Q: The target is a luciferase domain-containing protein, with this sequence: MTLALRAMTQLAAWPDLSEARPSCGTGRALRSARDEIVHFHSDHEADLHLTARAIRRYEDHLRGATAVRMVPGSRWVTIRLDVDADIHLLLTLVSVALQSHQAWPAAGDTAPAECNEHRGASLPRTILSGS

The starting minibinder is: DEEEEEEEELAAELKVVMERELQRMLQVYQRIIKEWEEILKEEDEEEGEDKEERREKLEELEEKIEDLDEELDELYERLFELFGLPRKEERRRR

The predicted pose of the binder on its target:
């Protein structure tokens, strides 16, 4: 079982989360009653909708975490899943996201808030796969 | 080394306990916010003296939400330390 699948399986058991089709059209998503919270586009990464408020609140922690990639201008962060400890970090950050989404249905929820699928360092898969 | 193995086992147990505590606190938080939203929704239908009582209920729920926000923030800081994330450099404990 991949790390992303393990993380998704644990998170899907949370009463506040359910699986849904991602708005970006790629991969799998978990959503709350209000918003998409996590996207999984590969076995080794998760995109998390932290919100701008949560990113500002925990910016020093996020910048210092090697598993976390911040994207300028984005309300989403990307978390690499290379070791089991990364799953625990992801679960903690999902809790932060859920809190932030619940307390502050921000006016920015209606703005285009795309996940980081198109902003990541990843090269196009078709080129890398060689098929 | 027996000391390293014991510390790893205790850390793993602590992570599971803390993750369950997060879920529990989030469920309470969600219920309080839902109650707060339901009271706000009723505002359009109320008249007279009931507005002041409803406003007092809203303030009480908002205080509980703020208290839970602080508790969750403290829990997140502890979890960040467990995962080895750096603390804010410009702040020191007193």
């Amino acid at each position: 079982m991949t790390l992303a699948l393990r993380a998704m399986t644990q998170l899907a058991a949370w009463p506040d989360l359910s699986e849904a089709r991602p708005s970006c059209g790629t991969g799998r998503a978990l959503r709350s009653a209000r918003d998409e919270i996590v996207h999984f586009h590969s076995d080794h990464e998760a995109d998390l909708h932290l919100t701008a408020r949560a990113i500002r609140r925990y910016e020093d922690h996020l910048r210092g975490a090697t598993a976390v990639r911040m994207v300028p201008g984005s309300r989403w962060v990307t978390i690499r899943l290379d070791v089991d400890a990364d799953i625990h970090l992801l679960l903690t950050l999902v809790s932060v996201a859920l809190q932030s989404h619940q307390a502050w249905p921000a006016a920015g929820d209606t703005a285009p808030a795309e996940c980081n699928e198109h902003r990541g360092a990843s090269l196009p898969r078709t080129i890398l796969s060689g098929s | 080394d027996e000391e390293e193995e014991e510390e790893e086992e205790l850390a793993a147990e602590l992570k599971v306990v803390m993750e369950r505590e997060l879920q529990r606190m989030l469920q309470v938080y969600q219920r309080i916010i839902k109650e707060w939203e339901e009271i706000l929704k009723e505002e359009d239908e109320e008249e007279g003296e009931d507005k002041e009582e409803r406003r007092e209920k809203l303030e009480e729920l908002e205080e509980k939400i703020e208290d839970l926000d602080e508790e969750l923030d403290e829990l997140y800081e502890r979890l960040f330390e467990l995962f080895g994330l750096p603390r804010k450099e410009e702040r020191r404990r007193r």

A: All structures and binding changes discussed here are computed predictions, not laboratory measurements.

Q: Binder Gln23, in the first helix, rests against target Trp14. Is Q23R predicted to improve binding?

A: Yes, and it becomes the parent sequence. Arg23 keeps the Trp14 contact. Its positive charge may suit nearby target Asp16, with which it forms a salt bridge in later models.

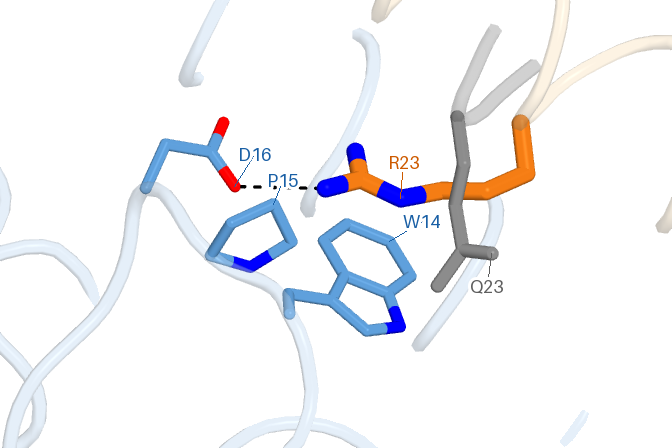
Q23R beside target Trp14, Pro15 and Asp16, with the old side chain gray, the new one orange and target residues blue. Throughout, dashed lines are the polar contacts of just the one model drawn; some don't hold up in repeat predictions, and the text doesn't count them.

Q: Binder Leu26 touches target Ser95, Leu98 and Gln99, while loop residue Leu85 touches target Ala65 and Leu89. Is L26Q with L85R likely to gain or lose affinity?

A: It is likely to gain, and both are kept. Gln26 hydrogen-bonds to target Ser95. Arg85 makes backbone hydrogen bonds with target Thr66 and a salt bridge with Asp86. Either new polar pairing could explain the gain.

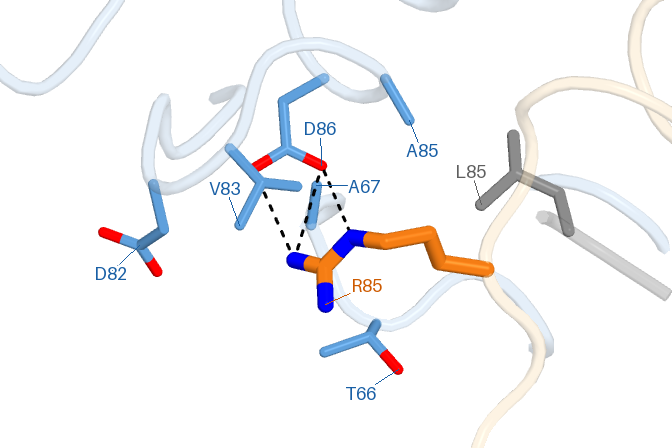
L85R near target Thr66, Val83 and Asp86, with the old binder laid onto the new pose.

Q: Binder Leu72, in the second helix, lies against target Gln99. Is L72Q predicted to bind worse than the parent sequence?

A: Yes, far worse. Gln72 hydrogen-bonds to target Gln99, but binder Tyr76 loses its bonds to that residue and to the Ser95 backbone. The new amide may compete with its neighbour.

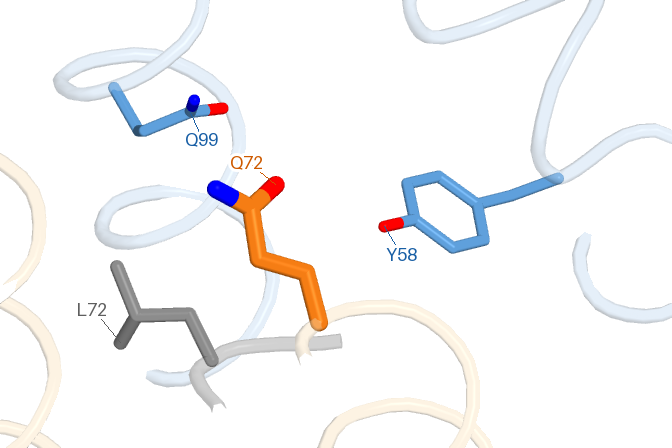
L72Q with target Tyr58 and Gln99.

Q: Binder Gln26 hydrogen-bonds to target Ser95 and touches Leu98. Would you expect Q26Y to destabilise the complex?

A: Yes, it is likely destabilised. Tyr26 retains only the Leu98 contact. The ring is probably too bulky to bond with Ser95 as glutamine does.

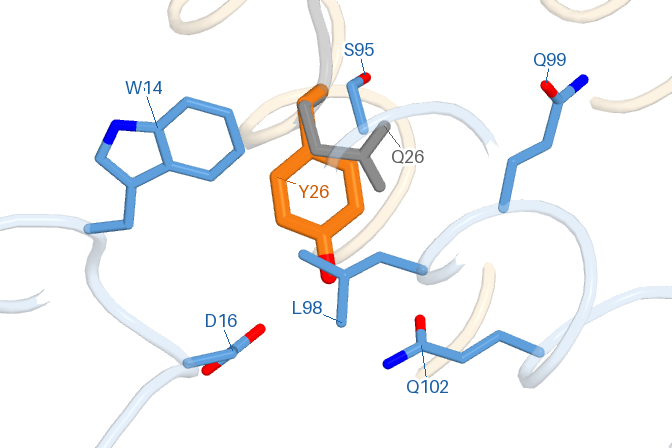
Q26Y near target Ser95, Leu98 and Gln99.

Q: Binder Leu22 touches target Ser95, Asp73 bonds to target Arg57 and Tyr58, and Glu77 hydrogen-bonds to target His61. Are L22V, D73E and E77I tolerated without loss of predicted affinity?

A: Yes, it even improves, and all three are carried forward. Val22 has no steady target contact, Glu73 preserves the salt bridge to Arg57, and Ile77 lies against Tyr58 and His61. Covering those rings with a nonpolar side chain may help, though no substitution is tested separately.

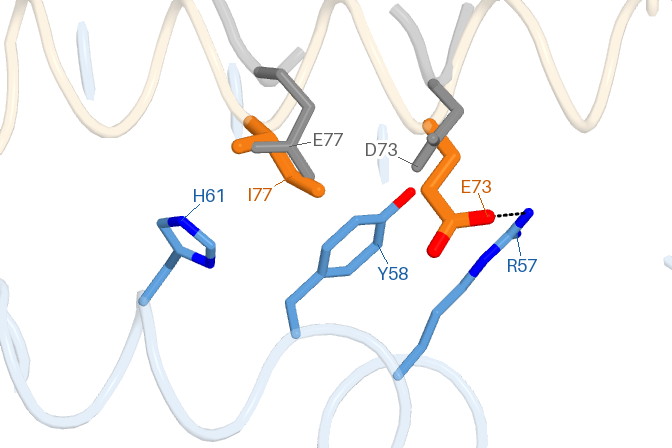
D73E and E77I against target Arg57, Tyr58 and His61.

Q: Binder Val16 grazes target His88, and Leu72 now only brushes target Gln99. Is V16E with L72Q predicted to improve binding?

A: No, it makes it much worse. Glu16 finds no lasting partner, Gln72 bonds to Gln99, and binder Glu19 loses target His88. Given its earlier result, L72Q could be enough to explain this.

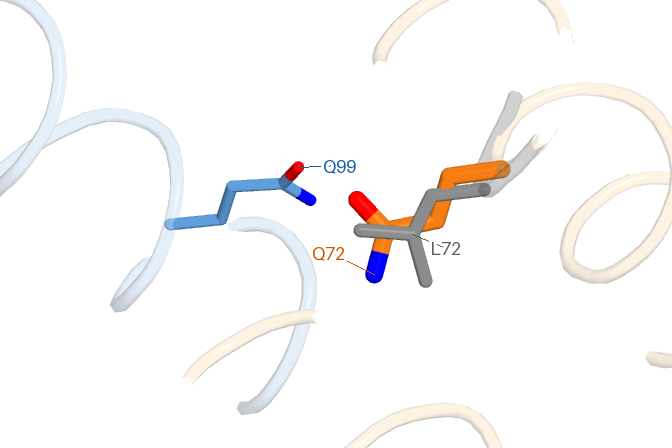
L72Q beside target Gln99.

Q: Binder Phe80 sits among target Tyr58, His61, Leu89, Thr92, Leu93 and Val96, while Pro86 skims target Gly64 and Thr66. Is F80S with P86N likely to gain or lose affinity?

A: It is likely to lose a great deal. The binder cannot be placed reliably. Serine would leave a largely hydrophobic pocket empty, although losing proline could also loosen the loop.

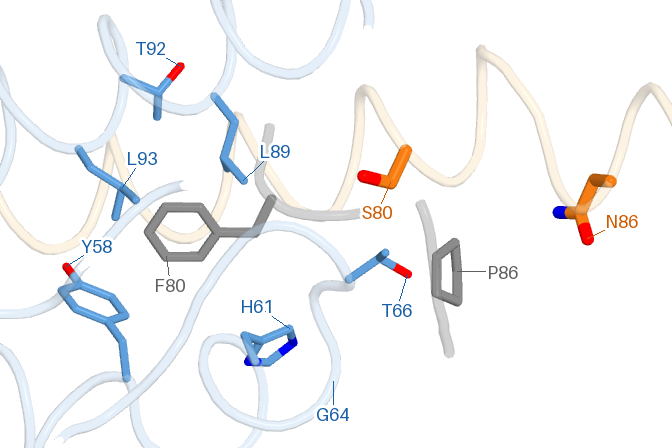
F80S and P86N laid onto the earlier pose, near target Tyr58, His61, Thr66 and Leu93.

Q: Binder Gln30 hydrogen-bonds to target Asp16, and Ile33 touches target Trp104. Is Q30E with I33V predicted to bind worse than the parent sequence?

A: No, it's better, and both join the parent sequence. Both new residues touch target Gln102, Val33 retains Trp104, and binder Trp36 reaches target Ala103. A closer fit along this loop may outweigh placing Glu30 near the like-charged Asp16.

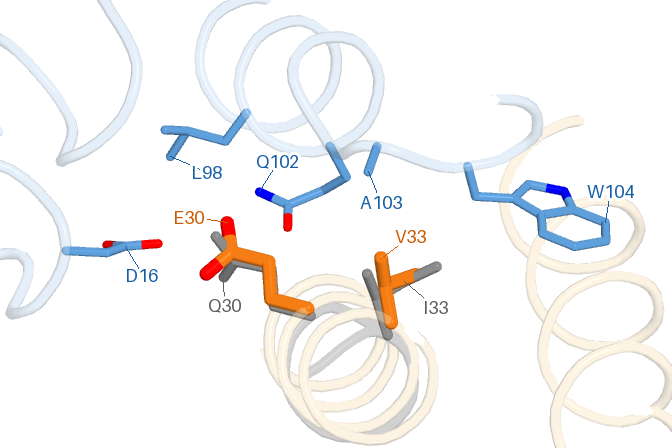
Q30E and I33V with target Asp16, Gln102 and Trp104.

Q: Binder Tyr29 lies against target Gln99 and Gln102, Leu79 touches target Thr92, and Gly84 shares a backbone hydrogen bond with target Thr66. Would you expect Y29R, L79Q and G84N to destabilise the complex?

A: Yes, probably severely. Arg29 loses Gln102, Gln79 hydrogen-bonds to Thr92, and Asn84 bonds to the target backbone at Gly64 and Thr66. These bonds apparently cannot repay the loss of nonpolar surface or glycine's flexibility.

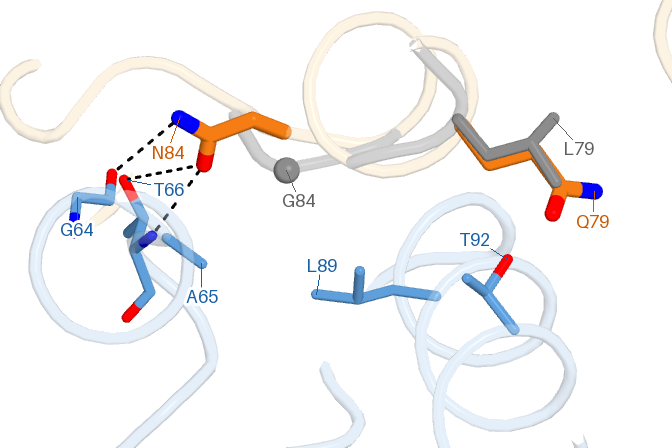
G84N and L79Q near target Gly64, Thr66 and Thr92.

Q: In this parent sequence, Val16 and Leu72 still make only glancing contact with target His88 and Gln99, respectively. Is V16E with L72Q tolerated here?

A: No, predicted affinity falls sharply. Gln72 again bonds to Gln99 and Glu16 has no steady partner. Binder Tyr29 and Val33 lose target Gln102 and Trp104, suggesting that the disturbance spreads.

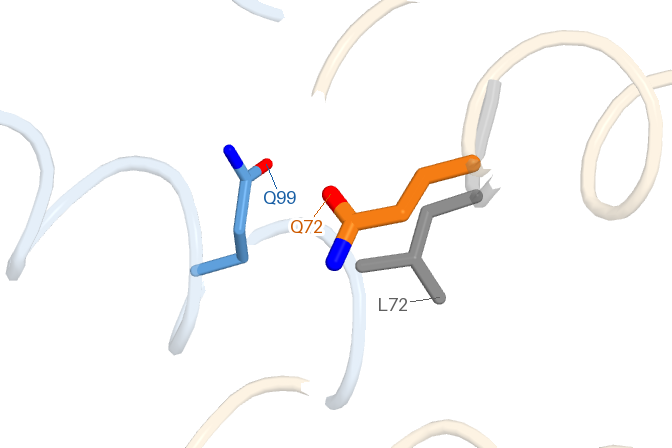
L72Q next to target Gln99.

Q: Binder Arg87 hydrogen-bonds to the target backbone at Arg63, Gly64, Ala65 and Val68. Is R87Q predicted to improve binding alongside Y29R and L79Q, which replace residues touching target Gln99, Gln102 and Thr92?

A: No, the design is far worse. Arg29 bonds to the Gln102 backbone and Gln79 to Thr92, but Gln87 bonds only to Ala65 and Thr66. Glutamine probably cannot span this loop as arginine does, though all three substitutions may contribute.

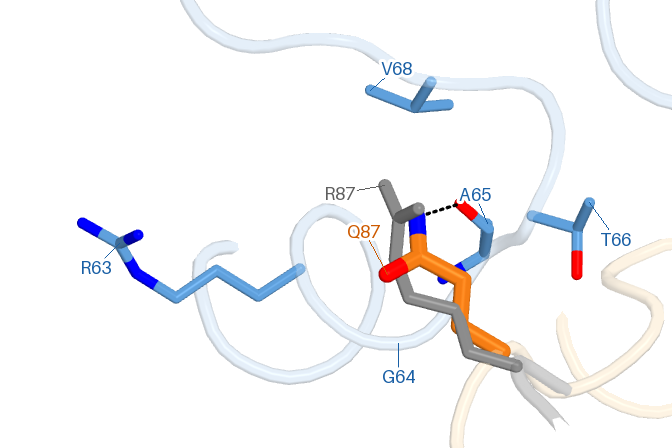
R87Q beside the target loop around Arg63, Ala65 and Val68.

Q: Binder Leu72 makes little contact with target Gln99. Is L72Q alone likely to gain or lose affinity in this parent sequence?

A: It is likely to lose heavily, even without V16E. Gln72 bonds to Gln99, while binder Glu19 and Gln26 lose their bonds to target His88 and Ser95. Leucine's slight contact doesn't explain its importance; it may support the packing of the binder's helices.

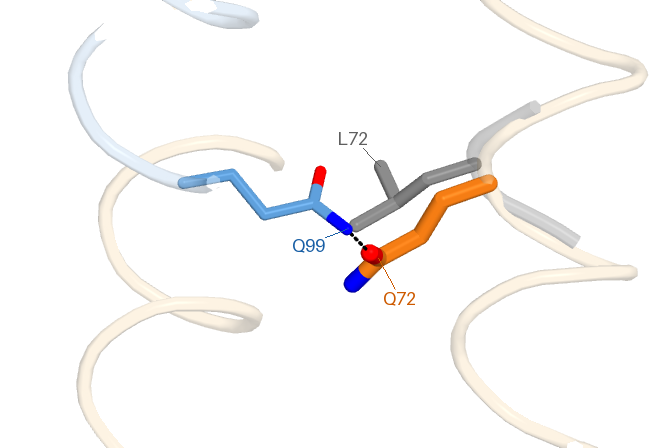
L72Q and target Gln99.

Q: Binder Tyr29 touches target Gln99 and Gln102, and Glu62 touches target Trp104. Binder Tyr76 lies against target Tyr58, Thr92 and Val96 and hydrogen-bonds to Ser95. Is the Y29F, E62M and Y76R design predicted to bind worse?

A: Yes, far worse, with no dependable binding arrangement. Y76R is the likeliest cause, since it puts a charge where a ring covers partly nonpolar surface, but it is not isolated.

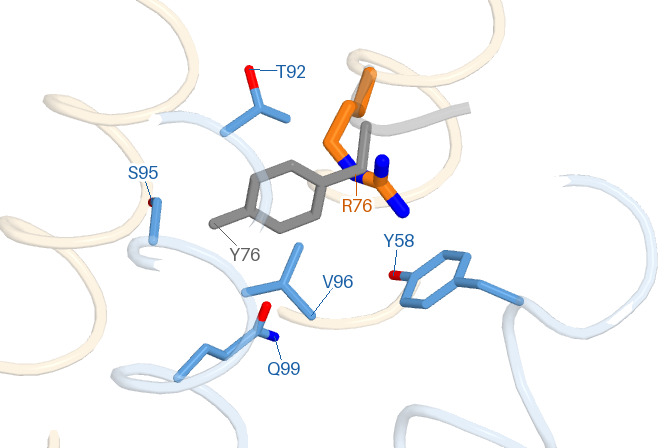
Y76R laid onto the earlier pose, among target Tyr58, Thr92, Ser95 and Val96.

Q: Would you expect Y29R with R87Q to destabilise the complex, given that Tyr29 meets target Gln99 and Gln102, and Arg87 bonds along the target's loop?

A: Yes, it is likely much less stable. Arg29 hydrogen-bonds to Gln102, but Gln87 has just a backbone bond to target Thr66. Losing the arginine's network plausibly frees this end of the binder.

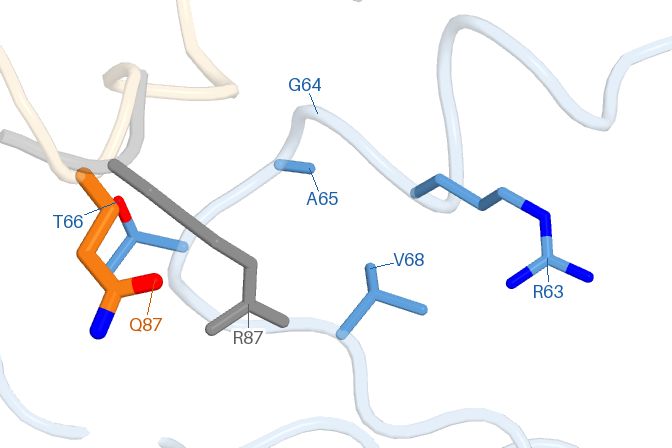
R87Q near target Arg63, Thr66 and Val68.

Q: Binder Leu72 brushes target Gln99, and Leu79 rests on target Thr92. Is L72Q with L79Q tolerated?

A: No, a large loss of affinity is predicted. Each glutamine hydrogen-bonds to that same partner, yet binder Glu19 and Arg23 lose target His88 and Trp14. The leucines may help position the first helix.

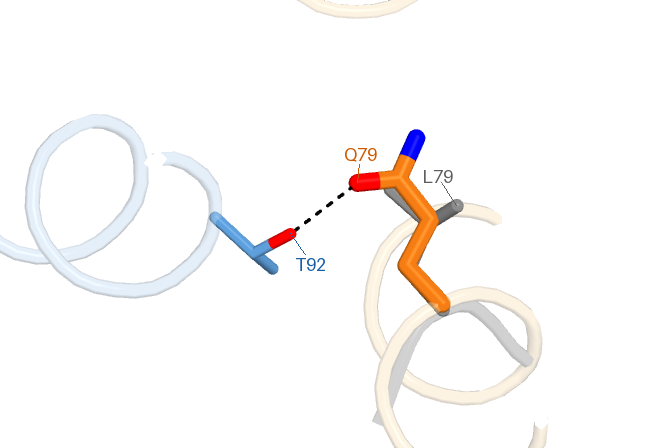
L79Q beside target Thr92.

Q: Binder Tyr29 contacts target Gln99 and Gln102, whereas Arg78 has no steady target partner. Is Y29R with R78K predicted to improve binding?

A: No, it makes it worse. Lys78 also stays clear of the target, so suspicion falls on Arg29, whose hydrogen bond to Gln102 may not replace the ring's broad contact. The loss is smaller than with Y29R and R87Q, suggesting that Arg87 matters too.

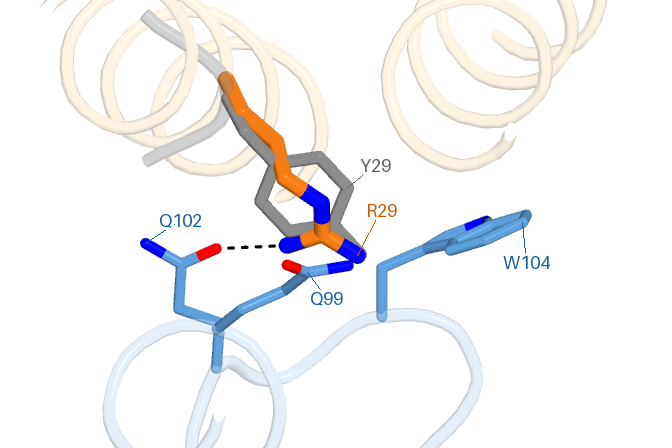
Y29R with target Gln99, Gln102 and Trp104.

Q: Binder Glu66 touches target Trp104, Asp69 bonds to target Arg57 and Gln99, and Leu79 touches target Thr92. Is the E66L, D69T and L79Y design likely to gain or lose affinity?

A: It is likely to lose substantially, and its placement is uncertain. Threonine cannot form the salt bridge to Arg57, and tyrosine may crowd Thr92, but the effects cannot be separated.

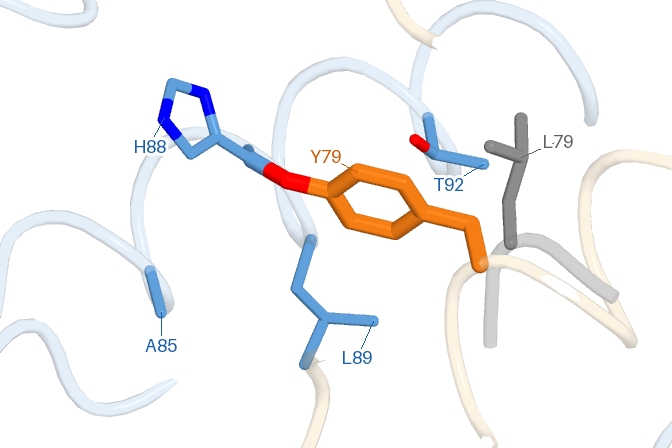
L79Y near target His88, Leu89 and Thr92.

Q: Binder Arg23 touches target Trp14 and pairs with Asp16, Glu62 touches target Trp104, and Glu73 pairs with target Arg57. Is the R23D, E62V and E73D design predicted to bind worse?

A: Yes, far worse, and the binder shifts. Asp73 keeps the salt bridge, but Asp23 and Val62 lose steady contact with the target. Repulsion between Asp23 and target Asp16 may contribute.

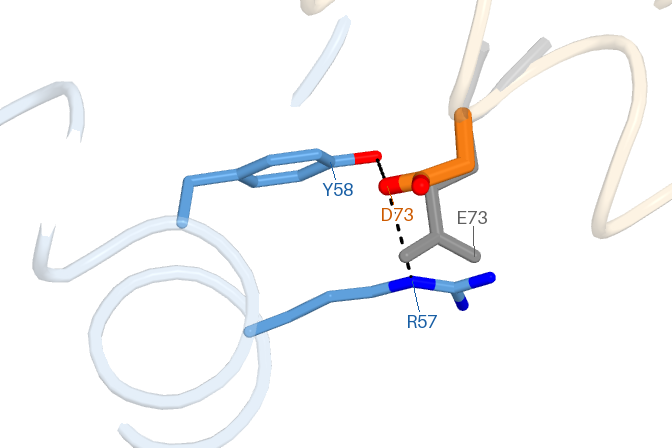
E73D with target Arg57 and Tyr58.

Q: Binder Leu79 sits against target Thr92. Would you expect L79K to destabilise the complex?

A: Yes, greatly, and no reliable complex is predicted. Lysine probably brings a charge into a sheltered spot. Designs with glutamine or tyrosine here also fare badly, consistent with a need for a compact nonpolar side chain.

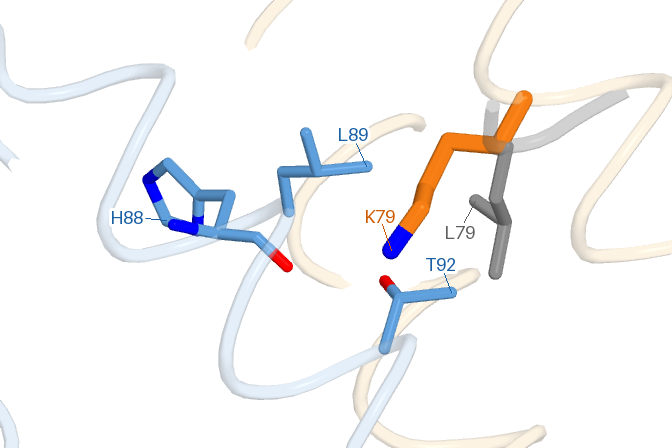
L79K laid onto the earlier pose, near target His88, Leu89 and Thr92.

Q: Which design is best overall?

A: The one carrying L22V, Q23R, L26Q, Q30E, I33V, D73E, E77I and L85R. It is predicted to bind far better than the start, with a confidently modelled interface: DEEEEEEEELAAELKVVMEREVRRMQQVYERIVKEWEEILKEEDEEEGEDKEERREKLEELEEKIEDLDEELEELYIRLFELFGRPRKEERRRR

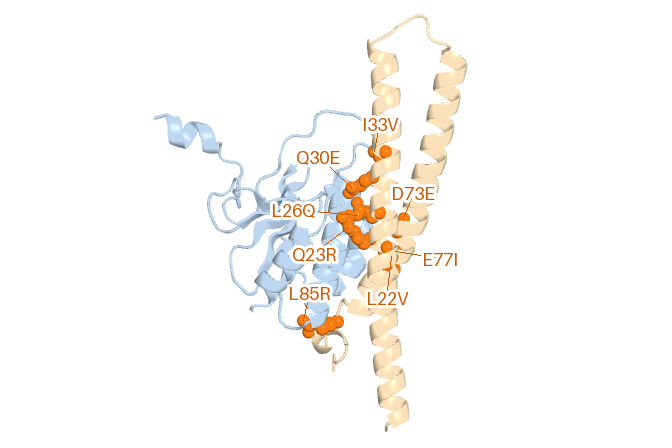
The final complex, with the target pale blue, the binder pale orange and side chains that differ from the start as orange spheres.

Q: What does this target want from a binder?

A: The predictions favor a hydrophobic centre: binder Tyr76 and Phe80 against the target surface around Tyr58, Thr92 and Val96, supported by Leu72, Ile77 and Leu79. Binder Tyr29 and Val33 cover the target stretch from Gln99 to Trp104.

Around this centre, they favor matched polar partners: binder Arg23 by target Trp14 and Asp16, Gln26 by Ser95, acids at 69 and 73 by Arg57, Arg85 by Asp86, and Arg87 along the target's loop backbone. Several of these preferences rest on combined substitutions.

They disfavor glutamine at binder position 72, lysine at 79, tyrosine at 26, and probably arginine at 29 or removal of the rings at 76 and 80. A new hydrogen bond often fails to repay the loss of a well-fitted nonpolar side chain.